Designing a minibinder against a metagenomic tail protein

How can two helices grip a surface of β-strands where small polar side chains mingle with hydrophobic and charged ones? This site, on a tail protein known from metagenomes, asks a binder to balance hydrogen bonding against nonpolar packing.

Target sequence: MADTTTKMWGIGGRTITVAVTRAIAAAGDYTAEDVVSDSATAGTAITFDGICKGLGGAGYIKNASILCSQTGLTCGLRLYLYRVTPTAGALNDNVANTSVHTTDRPNYVGYINFVAMSDKGGNSETISTPSTTTSGLPLAFNCASGDDALYGILVALDAETAETAGMTMVISLTSEIQ

Starting 63-residue binder: HDEEEEQDEQLEEMYQQMARQFQERVRNGEAGPEEQQQFRRILEAMQRMIEKRKQQRERALQQ

A model of the two together, with the target as the first chain:
Amino acid sequence: MADTTTKMWGIGGRTITVAVTRAIAAAGDYTAEDVVSDSATAGTAITFDGICKGLGGAGYIKNASILCSQTGLTCGLRLYLYRVTPTAGALNDNVANTSVHTTDRPNYVGYINFVAMSDKGGNSETISTPSTTTSGLPLAFNCASGDDALYGILVALDAETAETAGMTMVISLTSEIQ
Amino acid sequence: HDEEEEQDEQLEEMYQQMARQFQERVRNGEAGPEEQQQFRRILEAMQRMIEKRKQQRERALQQ
């Protein structure tokens, strides 16, 4: 299944929100540092297309959120962000990704931590803001020359057993542009 | 039927539940101003995403 991405400007044109929807393979129960992605055999990075104003643009990620259609998820998560699609680190669902791969490190931006997900009446959700402890926000970034996207690898920070194959996640970033 | 329709149904349910949860949190004083703004942006983004996927599906069926 293909990702769907939506970009919207905040009032006044100073902020951009990019939300990406994808189906999660959930190929088995997650353990800490497992990738949470679209396929156990052909996983892809999350593409946050249009996160900055213009090609090669810069900004700060100020807020982020993850919403999942599956109830009862309780793991924390981490989103690693890159300027270029990572090519060497693990991208397959349910495979450990414990460090930034040497090949991808020159393009590494940083990560965003999300506290343990909570069930709010049928969905699991988590939000990171600058006031969220250890979130890593605000996170400064530059897009690569000729590009206006960032590329993400999402990992579980804790064991998770409530995941279901095909569950839908919406991952969103809000940037303050330069 | 196909995985895109199943995902669209999940998205619509997520949108409706998120909208209800947001209203409840604001009513109960459980969301600060920063969180309220982020929820509104997420809800607007999800609505646009649902509309975009619906249009893409309709265009594909007309071919």

All structures and binding effects here are computed predictions, not measurements. Each step makes replacements in the binder and is judged against the baseline, the best design so far.

1. Binder Q10, in helix 1, hydrogen-bonds to target S69 and T168. Is the Q10D variant going to bind the target worse? Prediction: Yes, worse, and it cannot be placed reliably. Aspartate is shorter and charged, which may suit these hydroxyls less well in this background. The baseline stays.

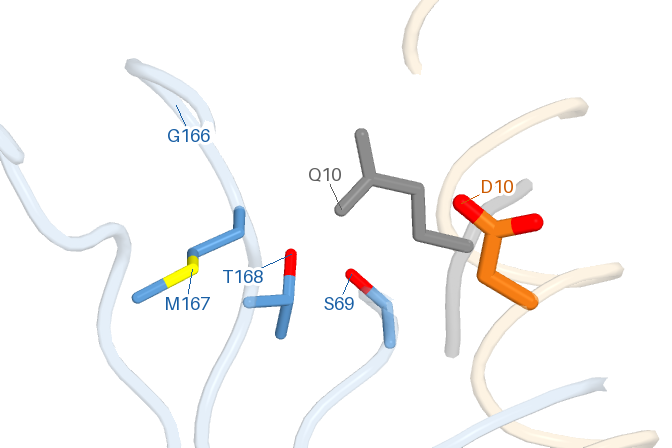
Q10D near target S69 and T168, with the old side chain gray, the new one orange and target residues blue. Only one of the repeated predictions is pictured each time, with dashes for its possible hydrogen bonds; only those that persist from model to model count as bonds in the text.

2. Binder Q21, in helix 1, hydrogen-bonds to the backbone of target K120, while E34, in helix 2, grazes the target around T129. What is the consequence of Q21Y/E34I for target engagement? Prediction: Probably far weaker engagement, so both are dropped. No dependable pose emerges. Tyrosine's bulk or the loss of a polar group at 34 could be responsible.

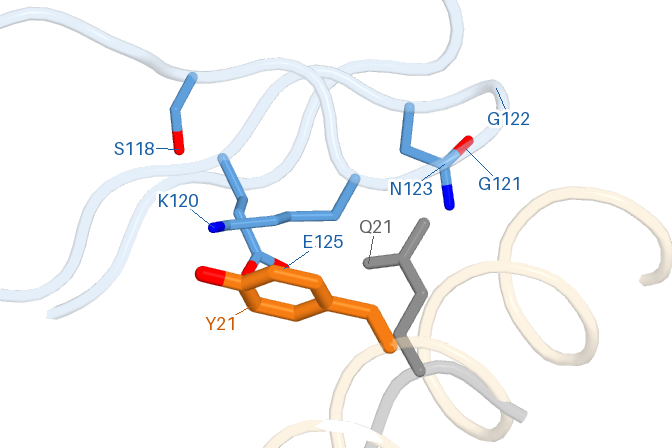
Q21Y, overlaid on the earlier pose, near target K120 and E125.

3. In binder helix 2, E44 rests on target M8 and R53 hydrogen-bonds to target T4. Briefly: E44F/R53S and binding? Prediction: Impairs it greatly, leaving the binder's position uncertain. Serine may be too short to reach T4, though the phenylalanine could also contribute. Neither is kept.

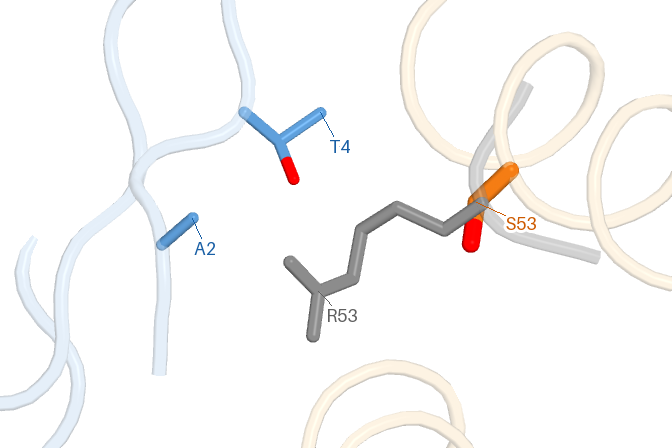
R53S near target A2 and T4.

4. Binder Q17, in helix 1, lies against target G122 and N123 and hydrogen-bonds to the latter's backbone. Does Q17N compromise recognition of the target? Prediction: No, recognition improves, and this becomes the baseline. N17 only brushes the target, but binder E34 gains hydrogen bonds to target T129 and S131 and contact with P130. The shorter amide may let the binder settle differently.

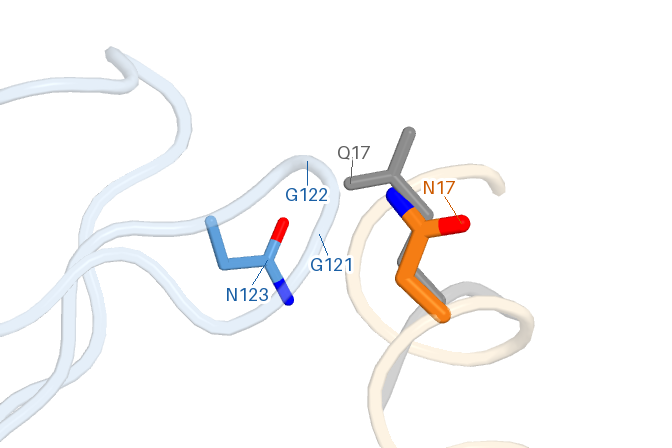
Q17N near target G121, G122 and N123.

5. Binder E34 now holds those bonds, and R48, also in helix 2, lies across target T6 and M8. Is the E34N/R48N variant going to bind the target worse? Prediction: Yes, far worse, with no trustworthy pose. Both side chains lose reach and charge, and this step cannot separate their effects. The baseline stands.

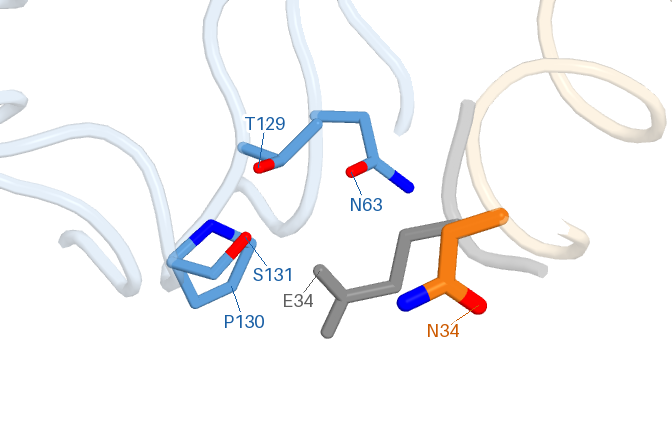
E34N near target T129, P130 and S131.

6. Binder R41, in helix 2, touches target M8 and hydrogen-bonds to target T15 and T17. What does R41K mean for target engagement? Prediction: Probably weaker engagement, so arginine stays. Lysine only skims these residues, and binder E4 loses contact with target M1. Positive charge alone apparently cannot stand in for arginine here.

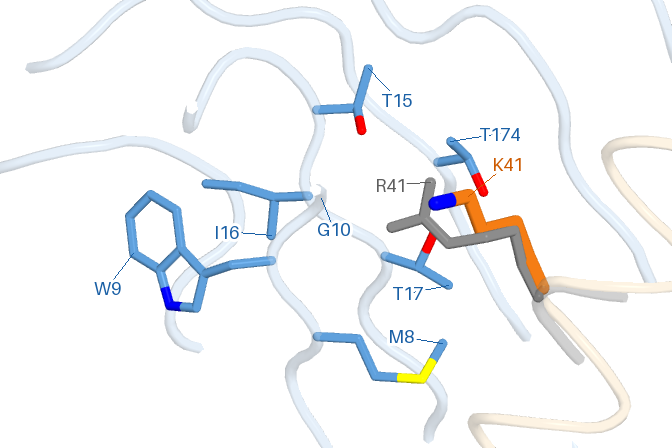
R41K near target M8, T15 and T17.

7. In binder helix 1, M14 nestles among target L67, C68, S69, N123 and T168. Binder R25 forms a salt bridge with target E125, close to the like-charged K120. Briefly: M14F/R25N and binding? Prediction: Impairs it severely, and the pair is discarded. The pose is unresolved. A rigid ring may not fit where flexible methionine does, and asparagine cannot keep the salt bridge.

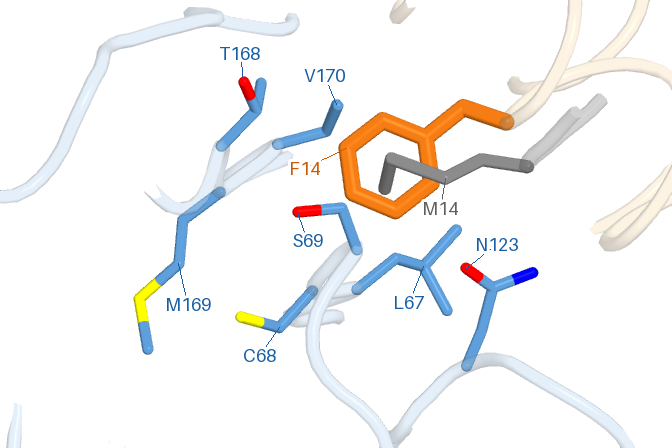
M14F near target L67, S69, N123 and T168.

8. In binder helix 2, Q38 touches target N63, A64 and I127 and hydrogen-bonds to S65 and T174. Binder M49 covers target T4, A19, V20 and T21. Does Q38L/M49L compromise recognition? Prediction: No, recognition improves, and both enter the baseline. L38 keeps N63 and I127, while L49 leaves V20 and adds target T5, T6 and V170. Better nonpolar packing plausibly outweighs the lost hydrogen bonds, including one from binder E34 to target T129, but neither leucine can be credited alone.

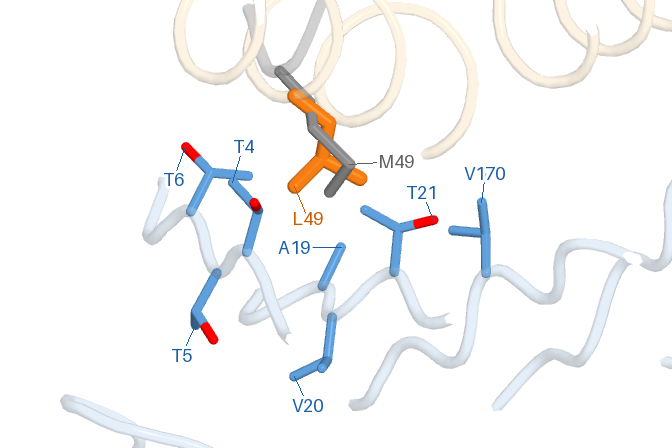
M49L near target T4, T6, A19, T21 and V170.

9. Binder Q10 bonds to target S69 and T168, including the T168 backbone, and binder R48 still spans target T6 and M8. Is the Q10D/R48N variant going to bind worse? Prediction: No, about equally, and the baseline is unchanged. D10 retains the side-chain hydrogen bonds and N48 retains T6. Aspartate's cost in step 1 thus seems to depend on context, and suspicion for step 5 shifts toward E34N.

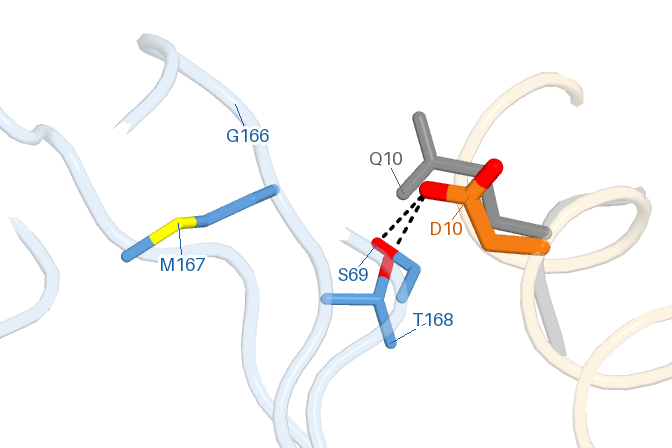
Q10D near target S69 and T168.

10. Binder R41 hydrogen-bonds to target T17, and binder L49 sits against the patch around target T6, A19 and V170. What follows from R41N/L49W for target engagement? Prediction: Probably much weaker engagement, so neither is adopted. No reliable arrangement is found. Tryptophan may overfill leucine's space, and asparagine may fall short of T17.

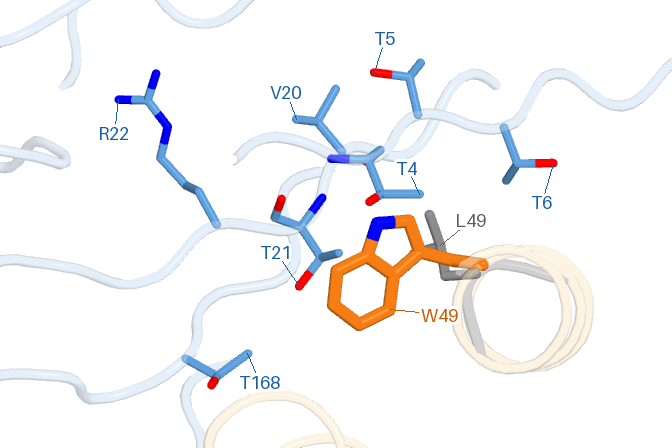
L49W, overlaid on the earlier pose, near target T4, T6 and T21.

11. Binder R48 contacts target T6 and M8. One turn along, binder K52 touches target T4 and bonds to the backbone of T5. Briefly: R48K/K52R and binding? Prediction: Impairs it greatly, and the baseline holds. The variant has no settled pose. Both charges are preserved, so shape or hydrogen-bond geometry probably matters at one or both positions.

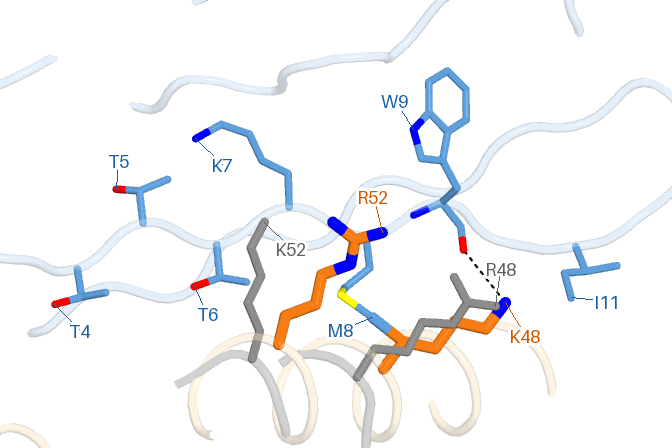
R48K/K52R near target T4, T5, T6 and M8.

12. Binder Q10 bonds to target S69 and T168, and binder K52 to the target T5 backbone. Does Q10N/K52R compromise recognition? Prediction: Yes, recognition is badly compromised, and both are rejected. Placement is again uncertain. K52R is shared with step 11, which suggests that lysine fits better, although K52R is never tested alone.

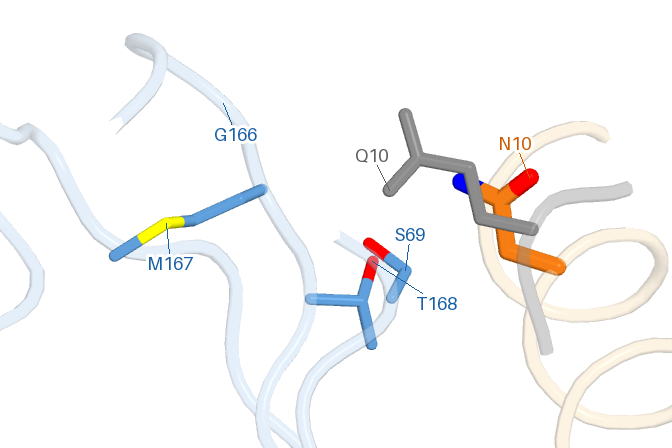
Q10N near target S69 and T168.

13. Binder E13, in helix 1, has no steady target partner, while binder R41 bonds to target T17. Is the E13R/R41Q variant going to bind worse? Prediction: No, about equally, so the baseline remains. R13 grazes target N123, Q41 makes only glancing contacts, and binder F39 loses target I127. The T17 bond appears dispensable here, and the contacts do not explain why lysine fares worse in step 6.

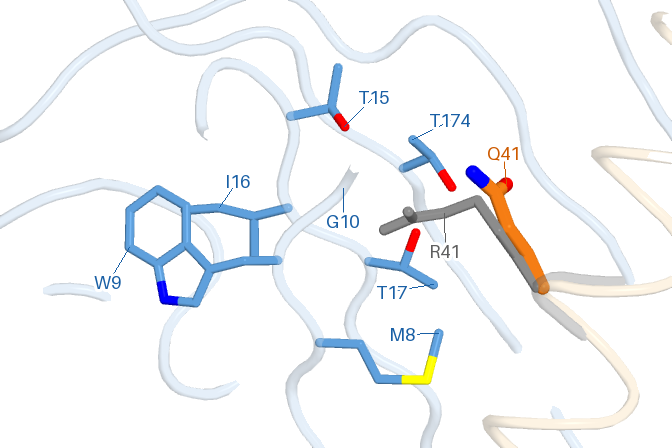
R41Q near target M8, T17 and T174.

14. In binder helix 1, Q7 touches target A23 and T168, and M14 occupies its niche beside target L67. What is the consequence of Q7I/M14D for engagement? Prediction: Probably far weaker engagement, and neither is carried forward. There is no credible pose. Burying aspartate's charge against leucine is a likely cost, though Q7I may contribute.

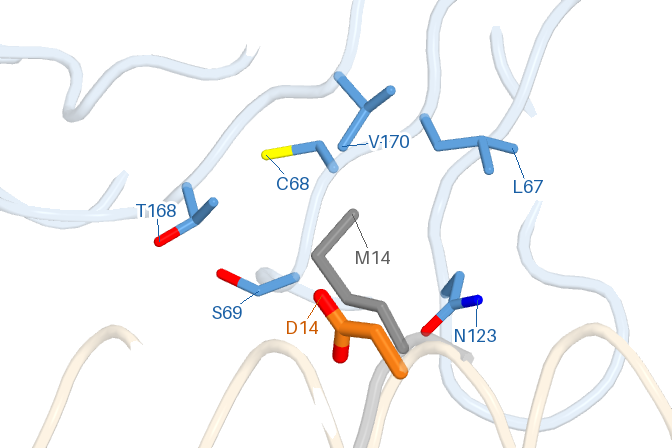
M14D, overlaid on the earlier pose, near target L67, N123 and V170.

15. In binder helix 1, M18 rests on target L67, and Q21 on target K120 and G121. Briefly: M18F/Q21N and binding? Prediction: Improves it, giving a new baseline. F18 reaches both L67 and target E125, and N21 hydrogen-bonds to the K120 backbone. Binder I42 also meets L67, and binder N17 meets target N123. Together, the ring and the shorter amide may seat both helices more snugly.

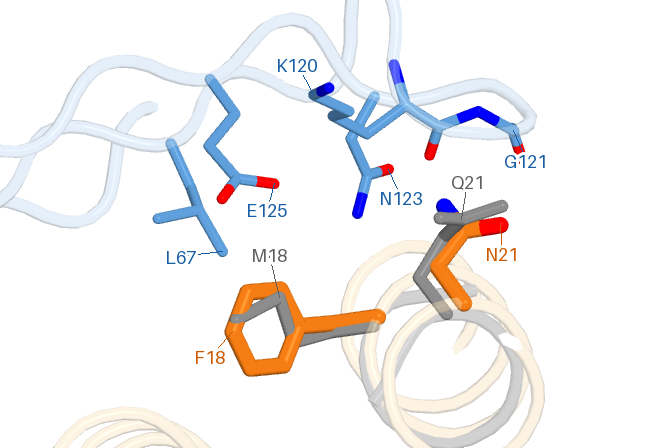
M18F/Q21N near target L67, K120 and E125.

16. Binder E44 touches target M8, while binder R48 covers target T6 and M8 and now bonds to the K7 backbone. Does E44Q/R48N compromise recognition? Prediction: No, recognition is essentially unaffected, and the baseline is retained. Q44 keeps M8, and N48 keeps only T6. Neither charge seems essential when both go together.

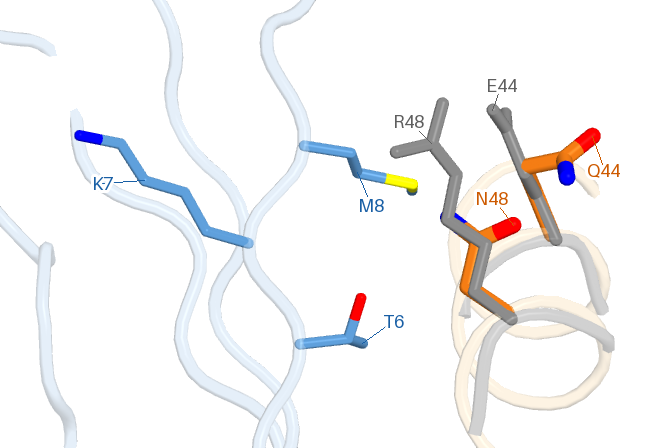
E44Q/R48N near target T6, K7 and M8.

17. Binder E4, near the N-terminus, touches target M1, and binder F39, in helix 2, leans on target I127. Is the E4Q/F39W variant going to bind worse? Prediction: Yes, worse, so both are set aside. Q4 has no lasting contact and W39 hardly meets I127. The larger ring may fit poorly, but either loss could matter.

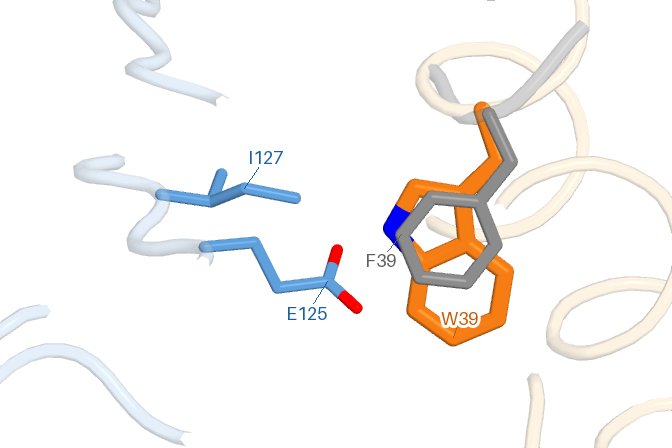
F39W near target E125 and I127.

The best design carries Q17N/M18F/Q21N/Q38L/M49L. It is predicted to bind far better than the start, with a confidently modelled interface.

Final sequence: HDEEEEQDEQLEEMYQNFARNFQERVRNGEAGPEEQQLFRRILEAMQRLIEKRKQQRERALQQ

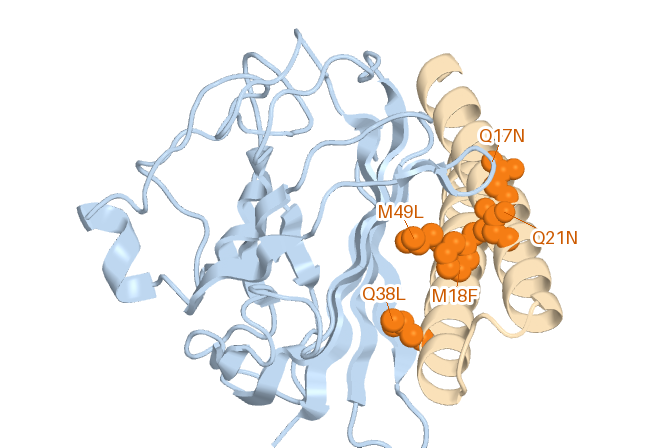
The final complex, with the target pale blue, the binder pale orange and side chains that differ from the start as orange spheres.

What does this target want from a binder? The predictions favor a nonpolar core, with binder M14, F18, I42 and M46 around target L67. Flanking it, binder L49 covers target A19 and V170, and binder L38 and F39 meet target N63 and I127. At the polar edges they favor short amides at binder 17 and 21, beside target K120 to N123. They also retain binder Q10 against target S69 and T168, R25 against target E125, and K52 and R53 against target T4 and T5.

Binder positions 41, 44 and 48 accept neutral amides in some combinations. The predictions disfavor lysine at 41 and, on the weaker evidence of paired replacements, a ring or charge at 14, bulky aromatics at 21, 39 or 49, and arginine at 52.